Interviewer: The target is a bacterial thioredoxin: MAKIELTKENFAQEVLQSDKPVLIDFWASWCGPCKMLSPVIDQLAEEAVDFKVASVDTEDQMDLAVSHNITSIPCLVVYKDGKEVNRSVGFIPKEKILELVNA

The starting binder is a nanobody: QVQLQESGGGLVQAGGSLRLSCAASGSNFIIKPAGWYRQAPGKQRELVAVIRSGRTKYADSVKGRFTISRDNAKNTVYLQMDSLRPEDTAVYYCNAWIDRGDGILYWGQGTQVTVSS

Structure prediction before any mutation:
């Protein structure tokens, strides 16, 4: 499954109206730890069956980052049933990300 | 550490203009995307304008009247506000992502803009 690029315009459809949990990676291309996390996020997107994997480029979508109170990147946010249920700041390994999604 | 400081607010009559500045101070760094937000008394903070890499985005309520720009040599972001209305009365905050190898979002302390009818 391809990783979903989120914008202000598609956020409601892809996240709020999703019938699956959504893992969201808030990131930027100049952010070193974000670049370390990116291959892990891409692997999860390819492998995931029971949840969606999405990303927010905070350079392009600053208002999404601000509305989610994202003050440090990378930041992983999990939505379920239209509501944020978990988040984690900083790099974490794949196993911890799966725990974040399934909690 | 990095600090953002807004200036240029004040009292102005409807139809007038103000130019806000947001200066970043501190160690060597590069300002990434930056924005202006505003908060009127008793209301939620709202987006006014965002600038990144020469691209801009504006709230519908200010399009055509406000212009965001920046001067990277001075580490300063500007908001030119023309054709001001009483509804523009608010505290204006700047924010910016600062590239020092990590990604931290900084906010200024705010500057009051009051537009009299």
């Amino acid at each position: 499954m391809a990783k979903i690029e989120l914008t202000k315009e598609n956020f409601a459809q892809e996240v709020l109206q999703s019938d699956k949990p959504v893992l969201i990676d808030f990131w930027a291309s100049w952010c070193g730890p974000c670049k370390m996390l990116s291959p892990v996020i891409d692997q999860l997107a390819e492998e995931a069956v029971d949840f969606k994997v999405a990303s927010v480029d905070t350079e392009d979508q600053m208002d999404l980052a601000v509305s989610h109170n994202i003050t440090s990147i990378p930041c992983l946010v999990v939505y379920k049933d239209g509501k944020e249920v978990n988040r984690s700041v900083g790099f974490i390994p794949k196993e911890k990300i799966l725990e974040l999604v399934n909690a | 550490q990095v600090q953002l400081q807004e200036s240029g607010g004040g009292l102005v009559q409807a139809g007038g203009s103000l130019r806000l500045s947001c200066a970043a101070s501190g160690s060597n760094f590069i300002i990434k995307p930056a924005g202006w937000y505003r908060q009127a008394p008793g209301k939620q903070r709202e987006l006014v304008a965002v600038i990144r890499s020469g691209r801009t985005k504006y709230a519908d309520s200010v399009k055509g009247r406000f212009t965001i720009s920046r001067d990277n040599a001075k580490n300063t972001v500007y908001l030119q506000m023309d054709s001001l209305r009483p509804e523009d009365t608010a505290v204006y905050y700047c924010n910016a992502w600062i590239d020092r190898g990590d990604g931290i979002l900084y906010w200024g302390q705010g500057t009051q803009v009051t537009v009299s009818s």

Where does it sit?

Designer: Structures and outcomes here are all computed predictions, with nothing measured. Numbering runs sequentially along each chain, not by an antibody scheme.

The site spans the target's Trp30 to Pro33, an acidic stretch around Glu59 and Asp60, a helix bearing Met62, Asp63 and Val66, and a loop from Ile70 to Ile73. In the binder's CDR3, Trp97 lies against target Trp30, Thr58, Ile70 and Ile73, while binder Gly103 and Leu105 form backbone hydrogen bonds with target Ile73 and Thr71. CDR1 meets target Trp30 and Glu59, CDR2 faces the acidic stretch, and the framework rests on the helix.

Interviewer: Is the I104R variant worth synthesizing if my goal is tighter binding?

Designer: Probably not; predicted binding looks unchanged. Binder Ile104 in CDR3 only grazes target Thr71, and arginine merely brushes Thr71 and Ser72. The starting design remains the running best.

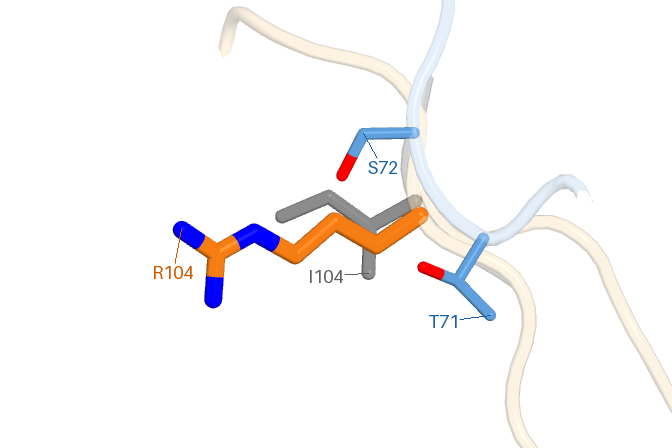
I104R beside target Thr71 and Ser72, with the old side chain gray, the new one orange and target residues blue. In every panel, a dashed line is a polar contact in that particular model; the text follows the consensus of the predictions, so the two can differ.

Interviewer: What happens to binding when the binder carries K32M?

Designer: It is predicted to deteriorate. Binder Lys32 in CDR1 rests against target Trp30, and with methionine the complex cannot be modelled reliably. Losing a positive charge beside an aromatic ring may matter, but there are no dependable new contacts to compare.

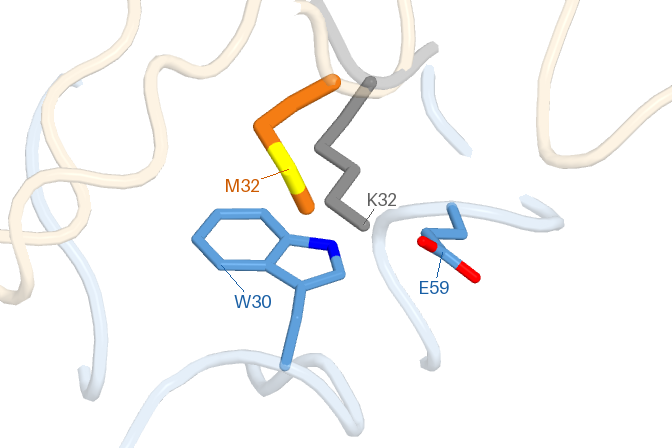
K32M with target Trp30 and Glu59.

Interviewer: Verdict on R52Y?

Designer: Detrimental, by prediction. Binder Arg52 in CDR2 forms salt bridges with target Glu59 and Asp60 and a hydrogen bond to the Glu59 backbone. Tyrosine still touches both but loses those polar links. Binder Trp97 gains contact with target Met62, apparently too little to replace the charge pairing.

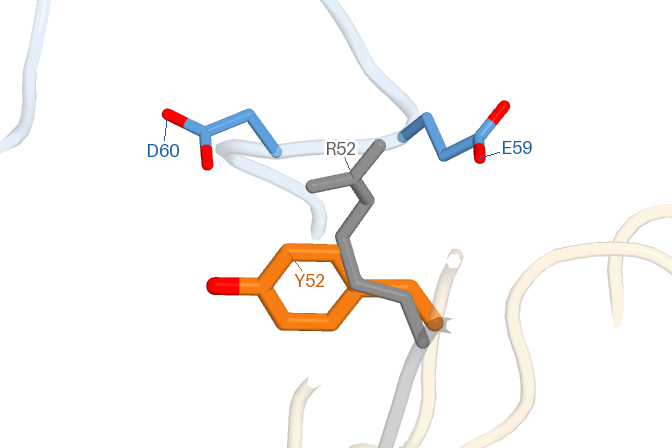
R52Y with target Glu59 and Asp60.

Interviewer: Is I98F worth making for tighter binding?

Designer: No, it is expected to bind worse. Binder Ile98 in CDR3 has no consistent target contact, and the variant gives no trustworthy pose, so contacts don't explain the decline.

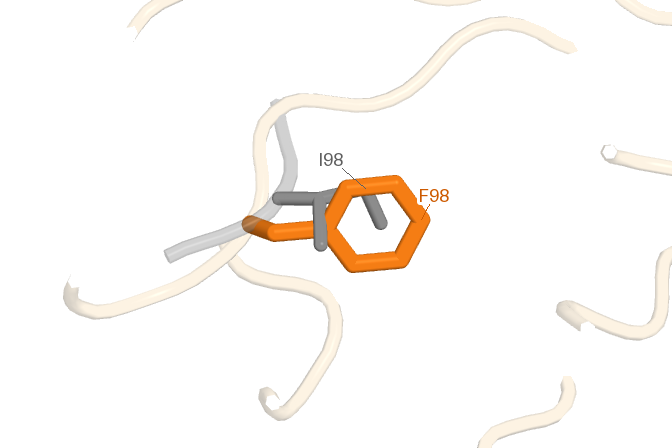
I98F, with no target residue near enough to draw.

Interviewer: What does I104V do to binding?

Designer: Predicted binding stays level. Isoleucine skims target Thr71, and the smaller valine skims Thr71 and Ser72, so there seems to be little packing to lose. The running best is still the starting design.

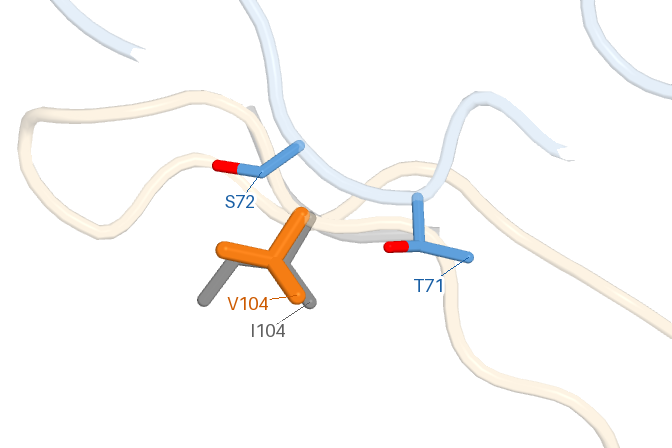
I104V with target Thr71 and Ser72.

Interviewer: Verdict on K32R?

Designer: Strongly beneficial in the predictions, and it becomes the running best. Arginine lies against target Trp30 as lysine does, but CDR3 gains contacts: binder Gly101 makes a backbone hydrogen bond with target Gly32, and binder Asp102 meets target Pro33. Arginine's flat, charged guanidinium group can stack on an indole ring, which may help the neighboring loop settle onto the target.

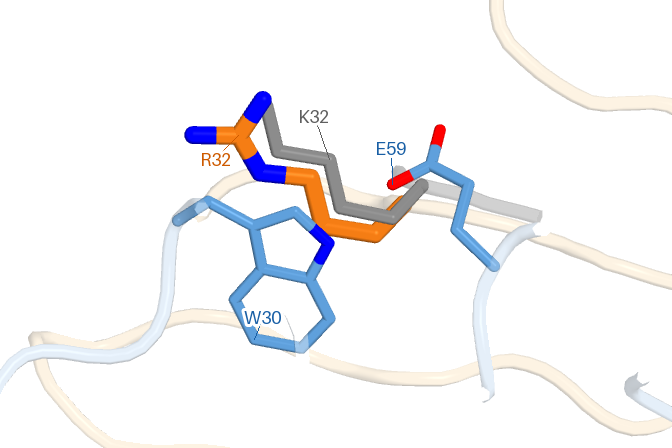
K32R with target Trp30 and Glu59.

Interviewer: Is adding K57T worth a synthesis?

Designer: Yes, likely worth it; predicted binding improves, and it joins K32R in the running best. Neither lysine nor threonine at this CDR2 position keeps contact with the target, but nearby binder Arg55 gains a salt bridge with target Asp60. The benefit appears indirect, perhaps through how CDR2 sits.

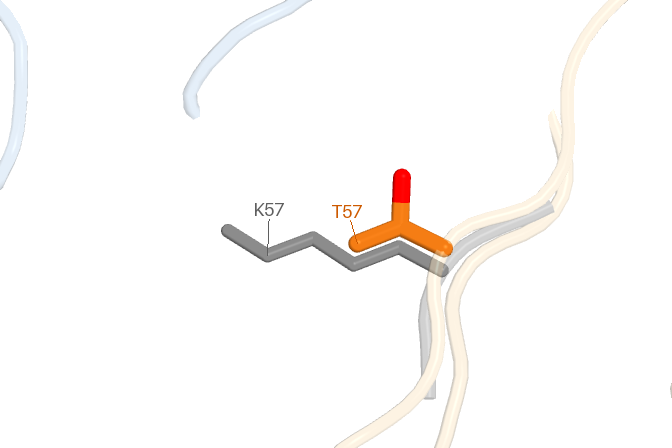
K57T, with no target residue near enough to draw.

Interviewer: What happens when this binder carries R32K?

Designer: Computed binding deteriorates sharply, so arginine stays. Lysine still reaches target Trp30, but binder Gly101 loses its bond to target Gly32, and binder Asp102 loses its packing against target Pro33. These are the very contacts that arrive with arginine, which strengthens the inference that it supports CDR3.

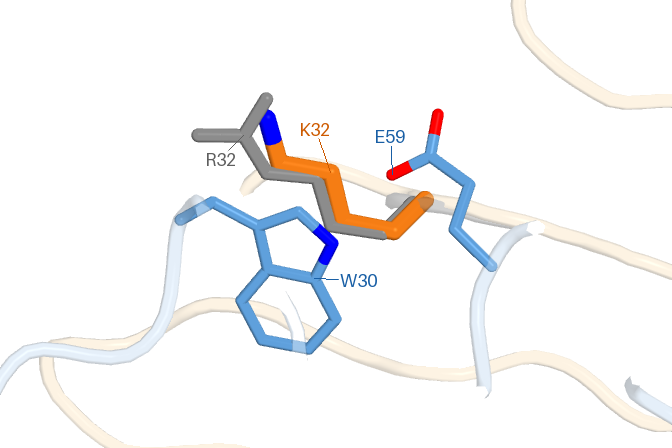
R32K with target Trp30 and Glu59.

Interviewer: Verdict on P33A, in the binder's CDR1?

Designer: Beneficial, as modelled, and carried forward. Proline touches target Glu59 and Met62, whereas alanine touches only Glu59. Binder Trp97 now reaches Met62 and hydrogen-bonds to the backbone of target Thr58, giving up target Ser72. Binder Arg52 shifts its hydrogen bond from the backbone of target Glu59 to that of Asp60, and binder Asp102 eases away from target Pro33. The smaller residue may give the tryptophan room to seat better.

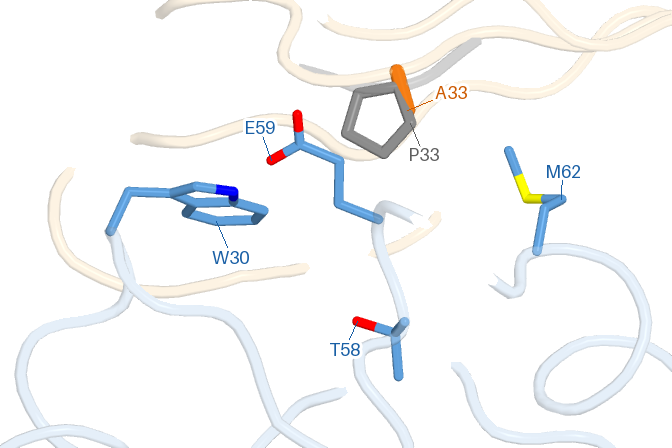
P33A with target Trp30, Thr58, Glu59 and Met62.

Interviewer: With K32R+K57T+P33A as the running best, is D99L worth synthesizing?

Designer: No, it is predicted to bind far worse. Both aspartate and leucine at this CDR3 position contact target Trp30, but the bond from binder Gly101 to target Gly32 disappears, as does the contact of binder Leu105 with target Met62. Although leucine looks a natural partner for tryptophan, the small, charged aspartate may be holding the loop in shape.

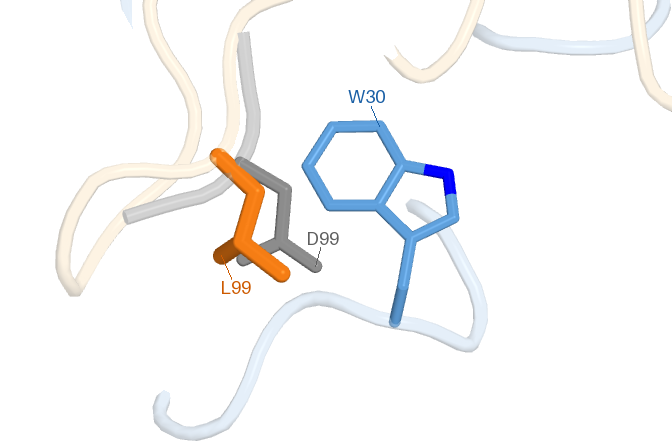
D99L with target Trp30.

Interviewer: How does binding respond to R32I?

Designer: It falls steeply in the predictions. Isoleucine keeps contact with target Trp30 and adds Glu59. Meanwhile binder Ala33, Asn95 and Trp97 lose their contacts with target Glu59, Met62 and Thr71, respectively. A branched hydrocarbon apparently cannot stand in for arginine's reach and flat, charged tip.

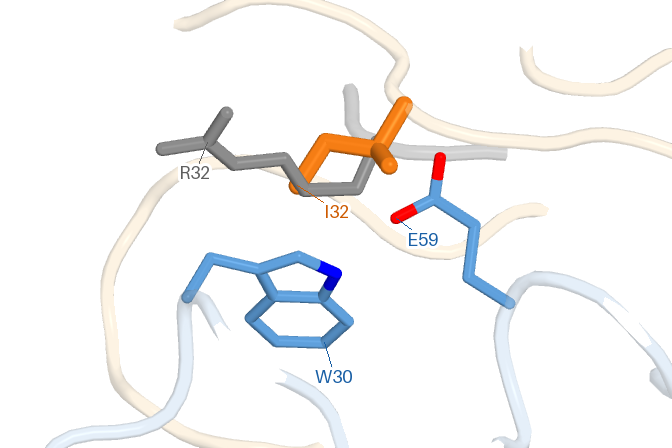
R32I with target Trp30 and Glu59.

Interviewer: Verdict on D102E?

Designer: Neutral, by prediction. Binder Asp102 in CDR3 lightly brushes target Trp30 and Pro33. The longer glutamate settles against that proline, but the closer contact brings no evident benefit, so aspartate stays.

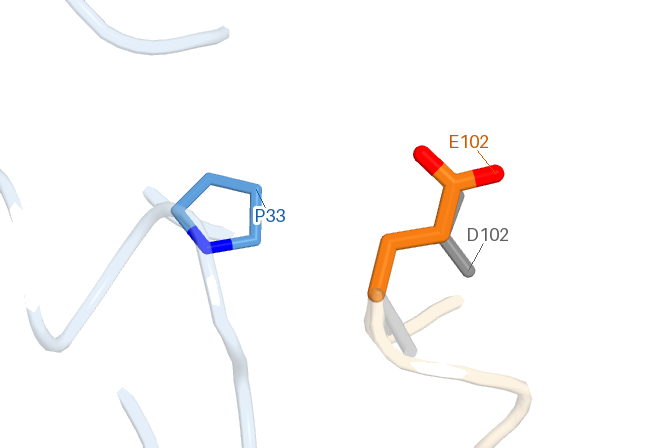
D102E with target Pro33.

Interviewer: Would G103K be worth making?

Designer: No, binding is expected to be much weaker. Binder Gly103 bonds backbone to backbone with target Ile73, while lysine only grazes target Thr71 and Ser72. Binder Gly101 also loses target Gly32, and binder Leu105 loses target Met62. Glycine fits tight spaces and unusual backbone angles, and this stretch of CDR3 may need either property.

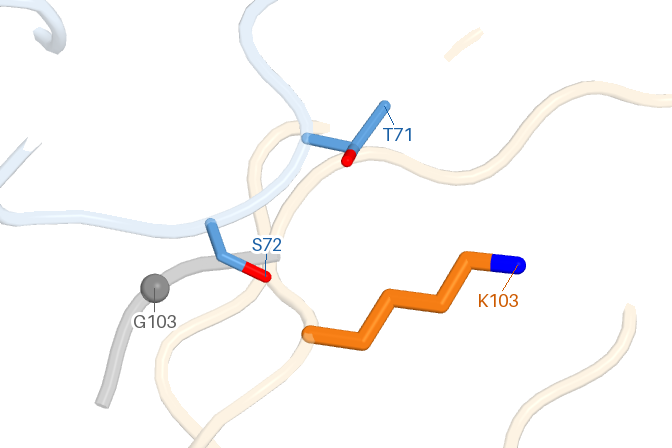
G103K with target Thr71 and Ser72, the old binder overlaid on the new pose.

Interviewer: What happens to binding with R55V?

Designer: Modelled binding stays level, and the running best is unchanged. Binder Arg55 pairs with target Asp60, whereas valine makes no lasting contact. Binder Arg52 also loses its bond to the Asp60 backbone, while binder Ser53 gains a hydrogen bond to target Glu59. That may compensate, or the salt bridge may be worth little, which cautions against crediting it for the K57T gain.

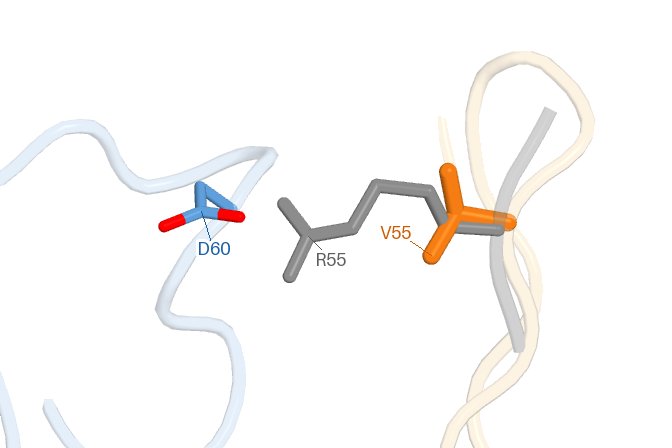
R55V with target Asp60.

Interviewer: Verdict on I104F?

Designer: Neutral, as computed, so it isn't kept. Phenylalanine lies against target Thr71 and Ser72, which isoleucine only skims, and binder Ser53 gains a hydrogen bond to target Glu59. Those small polar loop residues probably offer a ring little hydrophobic surface.

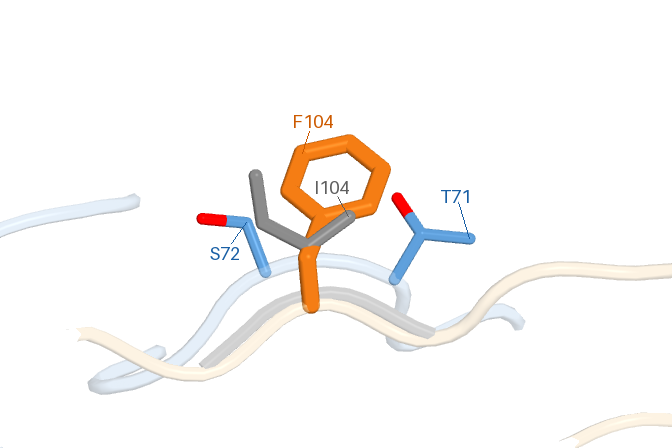
I104F with target Thr71 and Ser72.

Interviewer: Is D99Y worth synthesizing for tighter binding?

Designer: No, it is predicted to bind worse. Tyrosine contacts target Trp30 as aspartate does, but binder Gly101 loses its bond to target Gly32. Leucine costs the same bond, suggesting that aspartate's support of the loop matters more than extra bulk against the tryptophan.

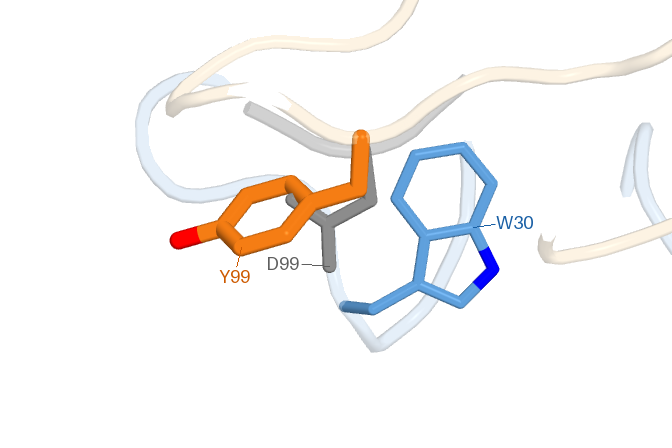
D99Y with target Trp30.

Interviewer: What does D102N do to binding?

Designer: It is expected to stay level. Asparagine brushes target Trp30 and Pro33 just as binder Asp102 does, so the negative charge seems dispensable here. The running best stands.

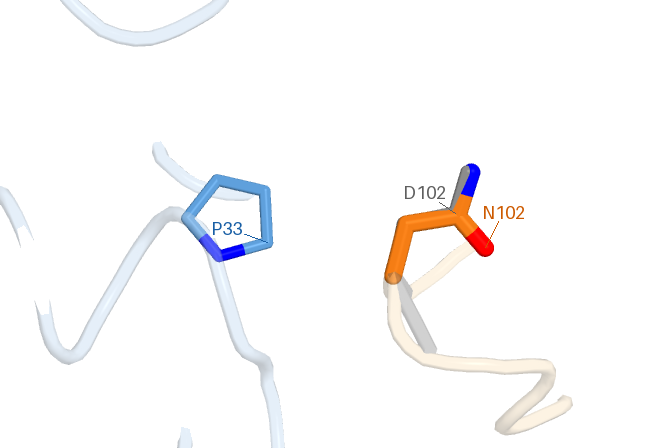
D102N with target Pro33.

Interviewer: Verdict on S53R?

Designer: Neutral in the predictions, and not carried forward. Binder Ser53 in CDR2 hardly reaches target Glu59, while arginine lies against it and forms salt bridges with target Asp57 and Glu59. The cost of desolvating charges and fixing a flexible side chain may cancel the gain.

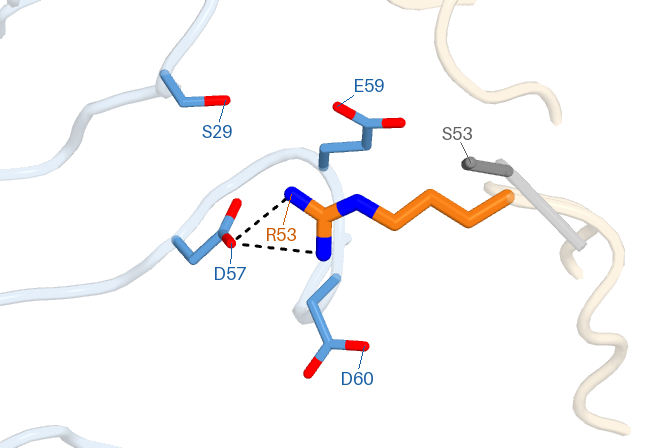
S53R with target Ser29, Asp57, Glu59 and Asp60.

Interviewer: Which design comes out best overall?

Designer: K32R+K57T+P33A, which has a confidently modelled interface and is predicted to bind far better than the start. Its sequence is: QVQLQESGGGLVQAGGSLRLSCAASGSNFIIRAAGWYRQAPGKQRELVAVIRSGRTTYADSVKGRFTISRDNAKNTVYLQMDSLRPEDTAVYYCNAWIDRGDGILYWGQGTQVTVSS

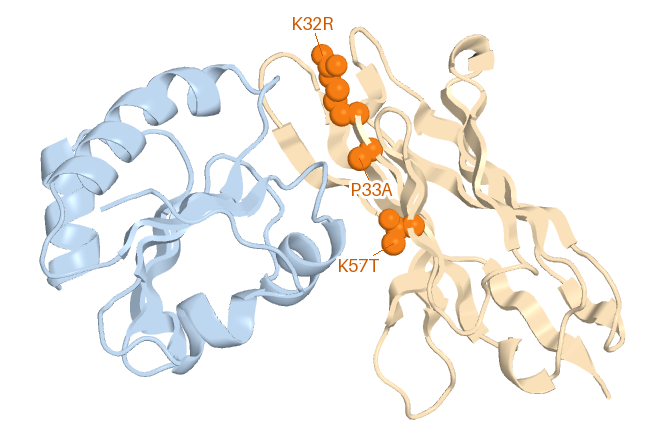
The whole final complex, with the target pale blue, the binder pale orange and the side chains changed by K32R+K57T+P33A as orange spheres.

Interviewer: So what does this target want from a binder?

Designer: The predictions favor arginine at binder position 32 against target Trp30, a small alanine at 33, and threonine over lysine at 57. They favor a positive binder Arg52 facing target Glu59 and Asp60. In CDR3 they favor keeping Asp99 and Gly103, which appear to sustain the backbone bonds to target Gly32 and Ile73. Binder Trp97 and Leu105 supply hydrophobic packing, and binder Tyr37, Leu47, Val50 and Trp107 cover the target helix, though no replacement tests these.

They argue against lysine, methionine or isoleucine at binder position 32, tyrosine at 52, phenylalanine at 98, leucine or tyrosine at 99, and lysine at 103. Binder positions 53, 55, 102 and 104 tolerate the replacements tried without improving, so an added contact alone is no reason to expect tighter binding.